Side-chain changes in an antibody Fv against a Phenylobacterium DUF2188 protein

The starting design is an antibody Fv that sits across a helix, several strands and the adjoining loops of its target, a DUF2188 domain-containing protein from Phenylobacterium. All structures here are computed, and every statement about binding is a prediction from the modeled interface rather than a measurement.

Target sequence, possibly a single domain of the protein: MRTIEIVPAEGGWMVRSDAVENDLFFKSGASAESAAIRLAQGLADAGEHSDVQIYLRDGSLARRFTVPSIKRLEDVMALEMA

Starting design: VH: EVQLQQSGPELVQPGASVKISCKTSGYPLTDFDMHWVKQSHGKSLEWIGGIDFYDGETSYKQSFKDKATLTVDKSSSTAYMELNSLTSEDSAVYYCATLQLGYWGQGTLVTVSA VL: DILLTQSPAILSVSPGERVSFSCRASQSVQGNIHWFQQRINGSPRLLIEYVPNSNSGIPSRFSGSGSGTDFTLTINSVESEDIADYYCQQSNEKFLTFGSGTKLEIK

Predicted structure:
Amino acid sequence: MRTIEIVPAEGGWMVRSDAVENDLFFKSGASAESAAIRLAQGLADAGEHSDVQIYLRDGSLARRFTVPSIKRLEDVMALEMA
Amino acid sequence: EVQLQQSGPELVQPGASVKISCKTSGYPLTDFDMHWVKQSHGKSLEWIGGIDFYDGETSYKQSFKDKATLTVDKSSSTAYMELNSLTSEDSAVYYCATLQLGYWGQGTLVTVSA
Amino acid sequence: DILLTQSPAILSVSPGERVSFSCRASQSVQGNIHWFQQRINGSPRLLIEYVPNSNSGIPSRFSGSGSGTDFTLTINSVESEDIADYYCQQSNEKFLTFGSGTKLEIK
């Protein structure tokens, strides 16, 4: 399970995840959401579940949802051999 | 508590325009998209379009591109949808919704008199 | 545009029965299907987001399943308060699409 967070930052929003090397900065929350969903969908194609969390500027969790993996048996066996 | 409060019902004549408001409260939603949805009586939900509060960028379903105009006012945390050149086919309940459609307004009934 | 086909248009069941709602997409939407309940005179209420995840506060009798093009919403044991219209919705693309809906009636 990968975690993807959309968190406030000075002047914008940050997408943070253990699946990427660097945090991604966006000026709008909408752009950050779009990027987070695209990352989660890419992880799903690679056989990984993602937990997406959206935080507001007061620190509250506004939305949380999981993007499920799309796994085939063959893909799972290939990942285990890697 | 997150709330989306829409303006009240409208009874208008054909050819007129109407502007529906959707005020957000409970915490700042002005950094996220607002979506608008039409529902004619007894029919399914239909996505009209969306607007990014930050830069005002819009996307519209093609059939609504010349019918609806979406705007935002960040200072009042309010989104607007204007419907122009109204006909009886525009009579419907119109909803606003945000945060991946997790929060919905109460709906605004628009009735275009015959 | 991605078309979502819901069938049947009307489901009529007795209290306590298990019921399933079908949603089929015209192309793969992966797991980007959401389900909404709309009671008479009410706003849509999000039940299932990114199948199979339940929205906060949704009764455990509701569950979602499927991937790709074929999706199902299931009510394990129907209650009278479940009388409503049910819609699927896709978010696989920037332009959102709703299904035509299925009306649940209780005998």

The prefixes H: and L: mark the binder's heavy and light chains, and unprefixed residues belong to the target. Numbering runs sequentially along each chain.

On the heavy chain, H:D31 forms a salt bridge with R57 and joins H:F32 against W13 and the start of the helix. H:L99 and H:Y103 lie against R63, and H:Q100 hydrogen-bonds to E33. On the light chain, L:E49 pairs with R63, L:Y50 covers I37, F65 and V67, and L:N53 hydrogen-bonds to the T66 backbone. This design is the first running best, and each variant is built on the running best of the moment.

(1) H:L99->F + L:Q30->E has a predicted binding outlook that is likely negative. In the starting design, H:L99 rests against R63 and hydrogen-bonds to it through the backbone, while L:Q30 touches I70. The variant cannot be placed reliably on the target, so its contacts are unknown. A bulky ring beside R63 or a charge beside nonpolar I70 could each be unfavorable. Neither change is kept.

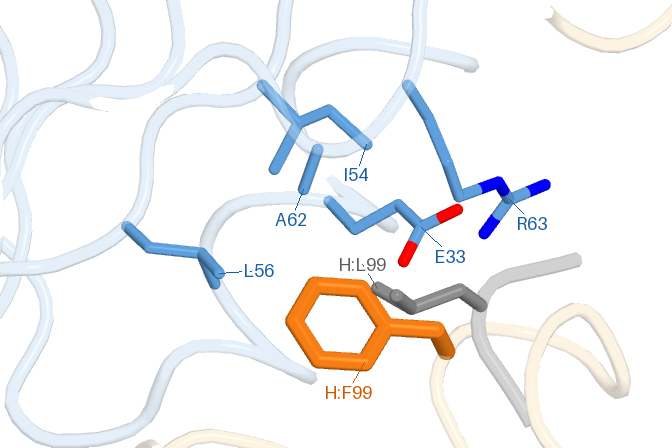
H:L99->F near E33, I54, L56, A62 and R63, with the old side chain in gray, the new one in orange and target residues in blue. Only one of the repeated predictions is pictured each time, with dashes for its possible hydrogen bonds; some don't hold up in repeat predictions, and the text doesn't count them.

(2) Consider H:D33->S + H:E57->K. Relative to the running best, the predicted affinity is raised. H:D33 only grazes A30, and the serine grazes both A30 and E33, so removing an acid near E33 may relieve repulsion. Neither H:E57 nor H:K57 makes a lasting contact. Elsewhere, H:Q100 gains a backbone hydrogen bond to R63 and L:Y50 meets P68. Both changes are carried forward.

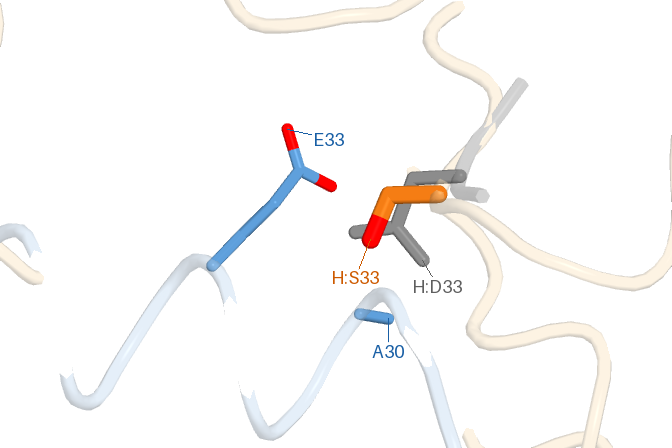
H:D33->S with target residues A30 and E33.

(3) L:G31->N + L:N53->S leaves the Fv a stronger predicted binder. Where glycine makes no stable contact, L:N31 hydrogen-bonds to the P68 backbone and leans on I70. L:Q30 also gains a hydrogen bond to D45. These additions plausibly outweigh the losses: L:S53 lacks the asparagine's bond to T66, and H:Q100 leaves F65. The pair enters the running best.

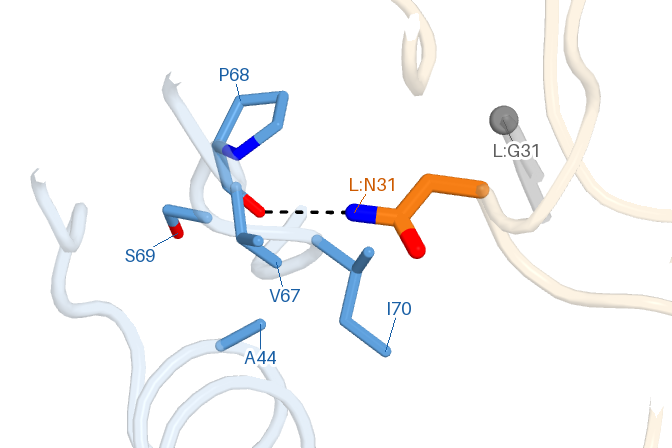
L:G31->N with target residues A44, V67, P68, S69 and I70.

(4) With H:D31->F + H:L99->S, the modeled Fv appears to bind much less tightly. H:F31 retains the W13 contact and the backbone bonds to G29 and A30, but cannot hydrogen-bond to W13 or pair with R57. H:S99 exchanges the leucine's hold on R63 for a hydrogen bond to E33. Loosening the grip on both arginines may explain the large drop. The variant is discarded.

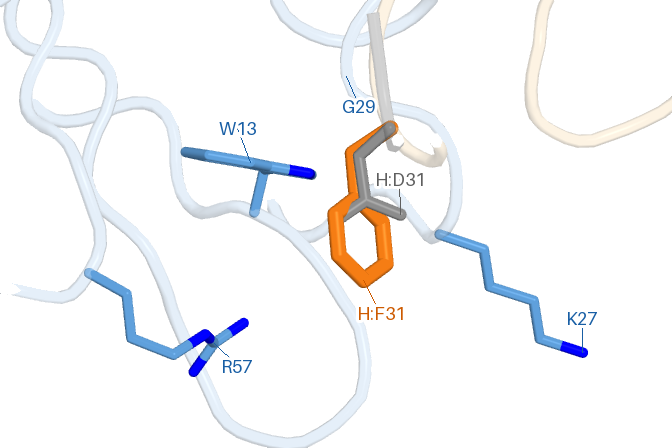
H:D31->F with target residues W13, K27, G29 and R57.

(5) The H:F32->N + L:Y50->S variant seems, by prediction, to bind far less strongly than the running best. Beforehand, H:F32 nestles among W13, G29, E33 and I54, and L:Y50 covers F65, V67 and P68. No dependable binding pose emerges afterward. Small polar side chains probably cannot replace aromatic rings on these largely nonpolar patches, although the two effects cannot be separated. Both rings stay.

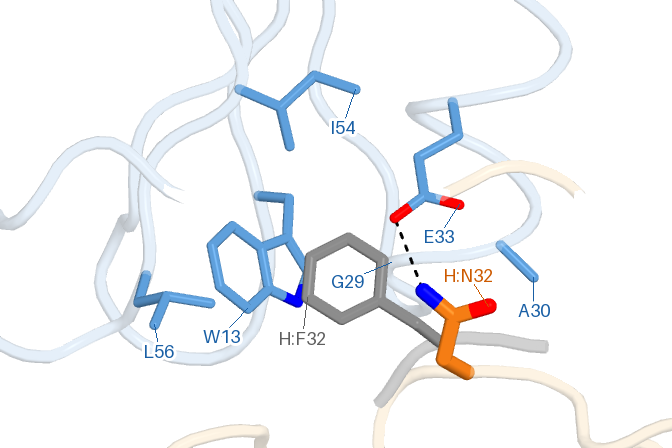
H:F32->N with target residues W13, G29, E33 and I54.

(6) Against the target, the H:G102->A + L:N92->K form is predicted to perform better than the running best. The added methyl of H:A102 turns a marginal contact with R63 into close packing, perhaps filling a small gap. L:K92, like the asparagine, has no consistent target partner. L:N32 now hydrogen-bonds to Q41 and L:S53 to the T66 backbone, while L:Y50 loses P68. Both changes are retained.

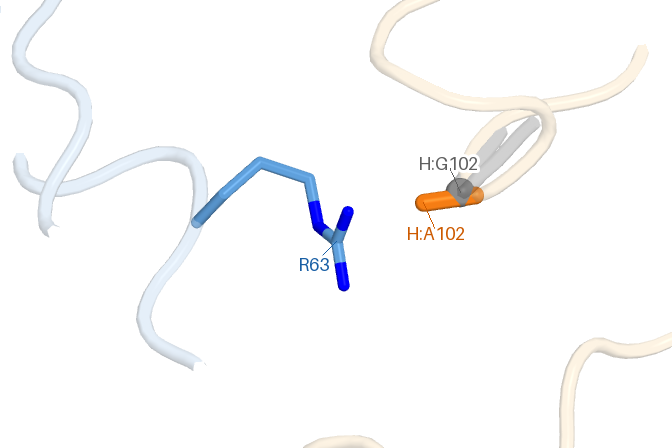
H:G102->A with target residue R63.

(7) For H:A102->E + L:S53->L, the computed binding outlook is likely negative. H:E102 still lies against R63 but forms no salt bridge, so it may pay to shed water with little return. L:L53 touches T66, P68 and V76 but gives up the hydrogen bond to the T66 backbone. The wider nonpolar contact apparently does not compensate, and the running best stands.

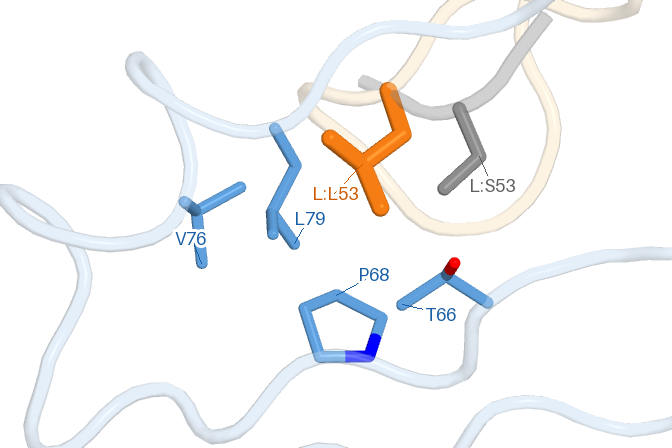
L:S53->L with target residues T66, P68, V76 and L79.

(8) Consider H:F32->R + L:S53->T. The modeled affinity is lowered relative to the running best. H:R32 gains a salt bridge with E33 and a hydrogen bond to the Y55 backbone, but loses the ring's contact with I54. L:T53 preserves the serine's interactions with T66. The contacts suggest that placing a charge in this partly nonpolar site costs more than the new bonds repay. The pair is dropped.

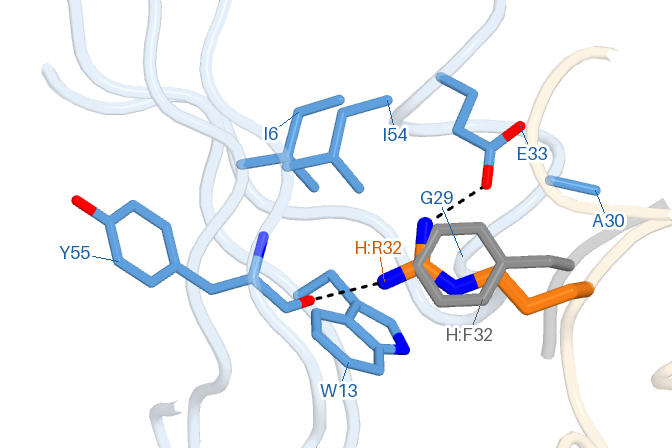
H:F32->R with target residues W13, G29, E33, I54 and Y55.

(9) H:Y27->G + L:S53->T is expected to leave the Fv about as good a binder. Glycine removes the contacts that H:Y27 makes with R57 and D58 in the running best, and L:T53 again holds T66. Unless the changes offset each other, the tyrosine is dispensable and the threonine tolerated, which points to H:R32 as the liability in variant 8. The running best is unchanged.

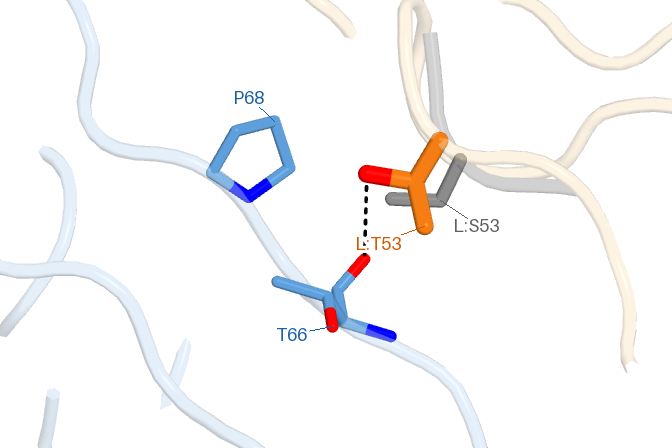
L:S53->T with target residues T66 and P68.

(10) With H:D31->E + L:E49->L, the Fv appears in the model to bind less tightly. H:E31 reproduces the aspartate's interactions, including the R57 salt bridge, and adds packing against that arginine. L:L49, a framework residue, stays against F65 but cannot pair with R63. That lost salt bridge is the likelier cause, though a cost from the longer acid is not excluded. Neither change is adopted.

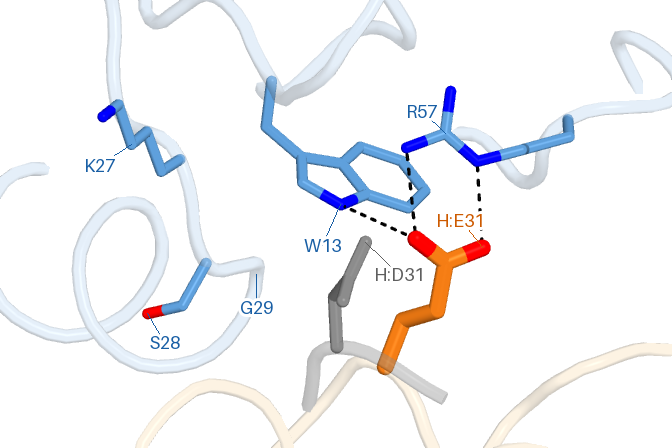
H:D31->E with target residues W13, K27, S28, G29 and R57.

(11) It seems from the prediction that H:Q100->G + H:A102->R binds less strongly than the running best. H:Q100 hydrogen-bonds to E33 and R63 and lies against F65, whereas glycine only skims E33 and R63. H:R102 hardly reaches A62 and R63, possibly because like charges repel, and H:L99 also loses its packing with R63. The CDR-H3 loop thus sits more loosely, and the variant is set aside.

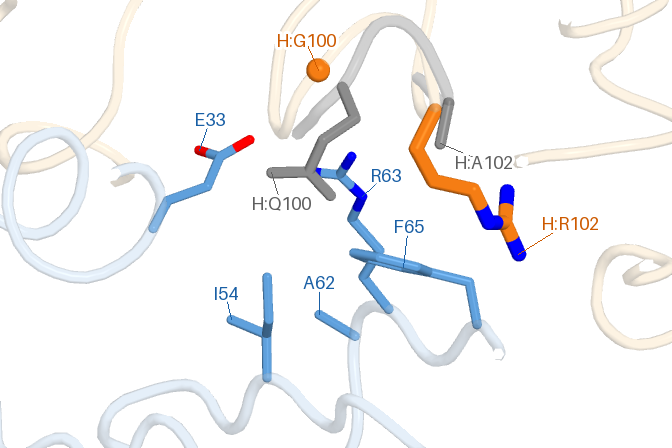
H:Q100->G + H:A102->R with target residues E33, I54, A62, R63 and F65.

(12) The H:L29->A + L:P52->S form is computed to perform better than the running best. H:L29 touches L56 and L:P52 touches P68, but neither replacement engages the target steadily. The only gain is that H:Q100 settles against I37. The contacts do not readily explain the improvement, which might reflect a more relaxed fit of the loops. Both changes go forward.

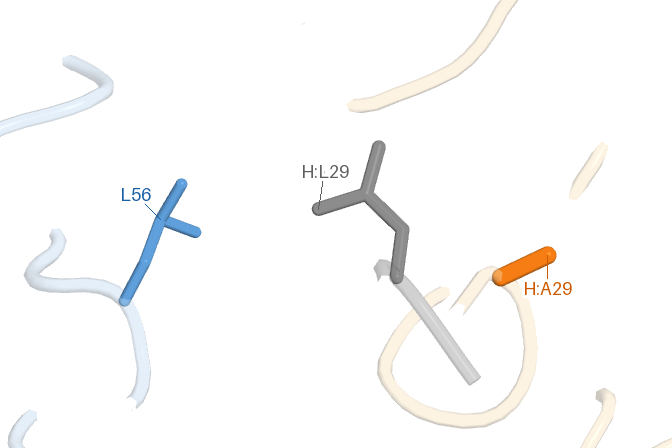
H:L29->A with target residue L56.

(13) H:L99->I + H:A102->P has a predicted binding outlook that is likely strongly negative. Both new residues remain against R63, and H:I99 keeps the backbone hydrogen bond. Contact with I37 passes from H:Q100 to L:Y50. Such similar contacts do not account for so large a loss, but a beta-branched residue and a proline both restrict the backbone and could strain CDR-H3. The pair is not kept.

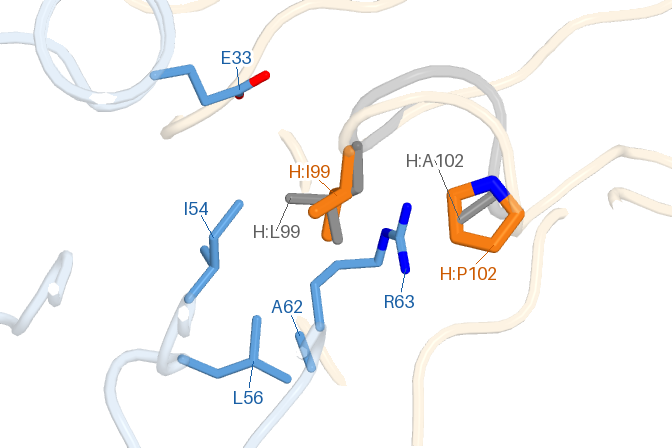
H:L99->I + H:A102->P with target residues E33, I54, L56, A62 and R63.

(14) Consider H:Y103->I + L:E49->M. Relative to the running best, the computed affinity is lowered. Isoleucine loses the tyrosine's hydrogen bond to the A62 backbone and finds no substitute. L:M49, like the earlier leucine, keeps F65 but forfeits the R63 salt bridge. Each change removes a polar link to the same strand, which probably needs more than nonpolar cover. The running best remains.

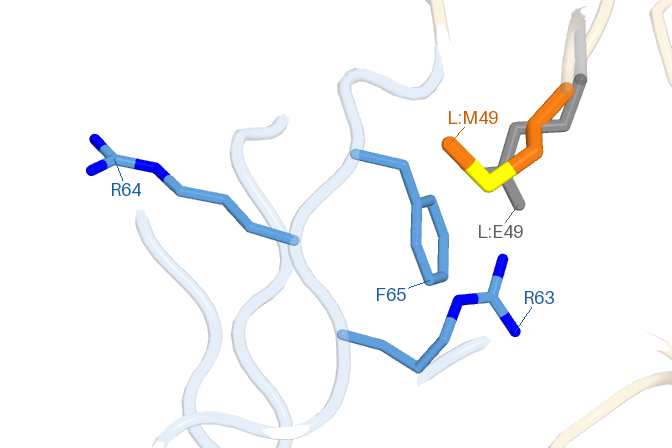
L:E49->M with target residues R63, R64 and F65.

(15) H:F32->W + H:L99->V leaves the Fv a much weaker predicted binder. Tryptophan meets the same residues as phenylalanine, so its extra bulk brings no new partner and may crowd the site. H:V99 still touches R63 but loses the backbone hydrogen bond, and H:Q100 parts from I37. Either change could be responsible, and both are rejected.

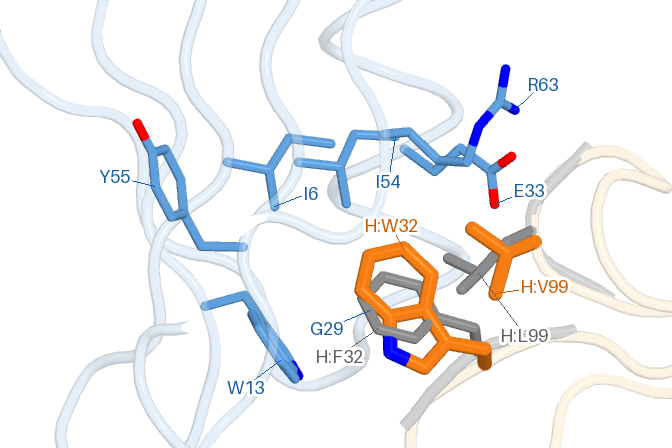
H:F32->W + H:L99->V with target residues W13, G29, E33, I54 and R63.

(16) With H:A102->P + H:Y103->F, the modeled Fv appears to bind less tightly. Lacking the hydroxyl, H:F103 loses the bond to A62 and merely brushes the strand. H:P102 keeps its R63 contact, but H:L99 no longer packs there. The drop is smaller than in variant 13, which shares the proline, suggesting that H:I99 contributes to that earlier loss. Neither change is carried forward.

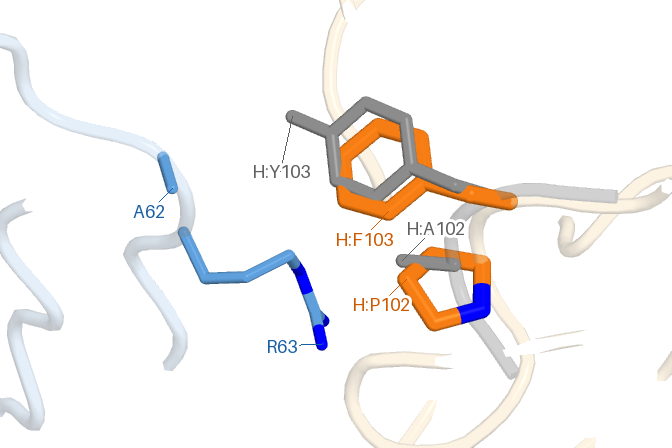
H:A102->P + H:Y103->F with target residues A62 and R63.

(17) The H:L99->T + L:N31->L variant seems in the model to bind less strongly than the running best. Like serine before it, H:T99 leaves R63 and hydrogen-bonds to E33. L:L31 retains contact with P68 and I70 but lacks the amide that, in the running best, bonds to Q41 and the P68 backbone. The new link to E33 appears to be a poor exchange, and the variant is dropped.

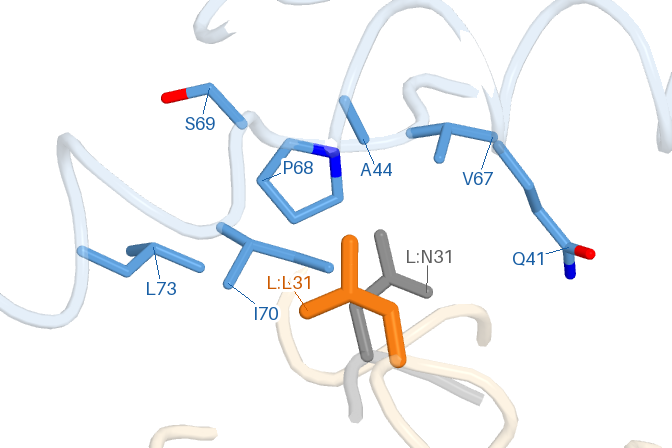
L:N31->L with target residues Q41, A44, P68 and I70.

(18) Against the target, the H:S33->D + L:Y50->K form is expected to perform worse than the running best. The restored aspartate puts a negative charge close to E33, consistent with the repulsion inferred in variant 2. L:K50 still lies along F65 and V67 and hydrogen-bonds to Q41, but L:N32 loses its own bond to that residue. Both changes may contribute, and neither is retained.

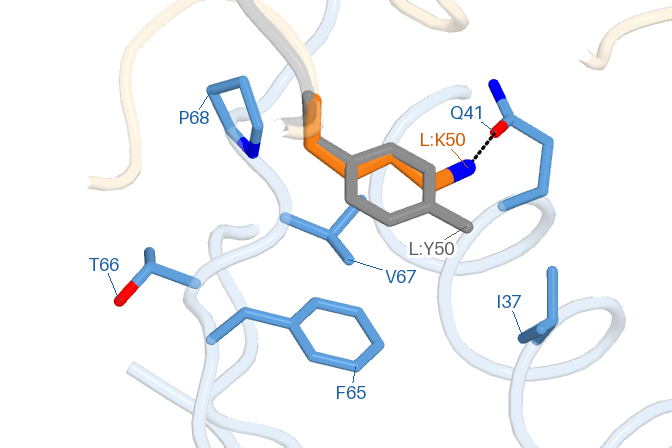
L:Y50->K with target residues I37, Q41, F65 and V67.

The best design overall is variant 12, which has a confidently modeled interface and is predicted to bind far better than the start. It carries H:L29->A + H:D33->S + H:E57->K + H:G102->A + L:G31->N + L:P52->S + L:N53->S + L:N92->K.

Final design: VH: EVQLQQSGPELVQPGASVKISCKTSGYPATDFSMHWVKQSHGKSLEWIGGIDFYDGKTSYKQSFKDKATLTVDKSSSTAYMELNSLTSEDSAVYYCATLQLAYWGQGTLVTVSA VL: DILLTQSPAILSVSPGERVSFSCRASQSVQNNIHWFQQRINGSPRLLIEYVSSSNSGIPSRFSGSGSGTDFTLTINSVESEDIADYYCQQSKEKFLTFGSGTKLEIK

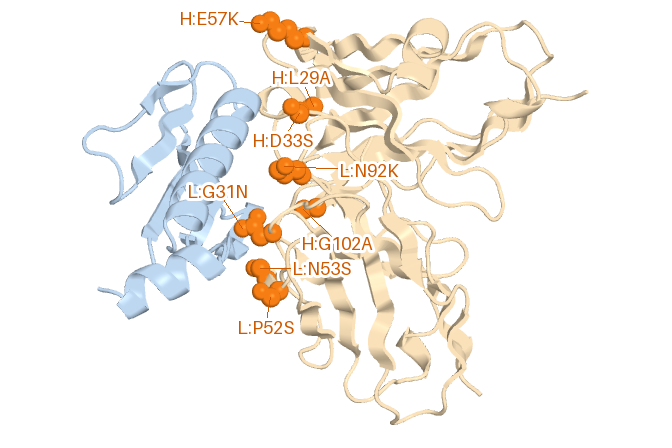
The final complex, with the target in pale blue, the binder in pale orange and side chains that differ from the start as orange spheres.

Because the changes come in pairs, the preferences of single positions are inferences. The predictions favor a binder that surrounds R63 and follows its strand, with an acid at L:E49, leucine at H:L99, a small methyl at H:A102 and a hydroxyl at H:Y103 to reach the A62 backbone. Farther along, they favor an aromatic L:Y50 over F65 and V67, a small hydrogen-bonding residue such as L:S53 or L:T53 beside T66, and amides at L:N31 and L:N32 for Q41, the former also bonding to the P68 backbone. Near the helix, they favor an acid at H:D31 facing R57, phenylalanine at H:F32 against W13 and I54, a neutral H:S33 and the long polar side chain of H:Q100.

Side-chain contacts from H:Y27, H:L29 and L:P52 appear dispensable. The predictions disfavor every tested variant that replaces H:L99 or H:F32, as well as those that put proline or a charge in place of H:A102, return an acid in place of H:S33, or trade the salt bridges and hydrogen bonds described here for nonpolar contact alone.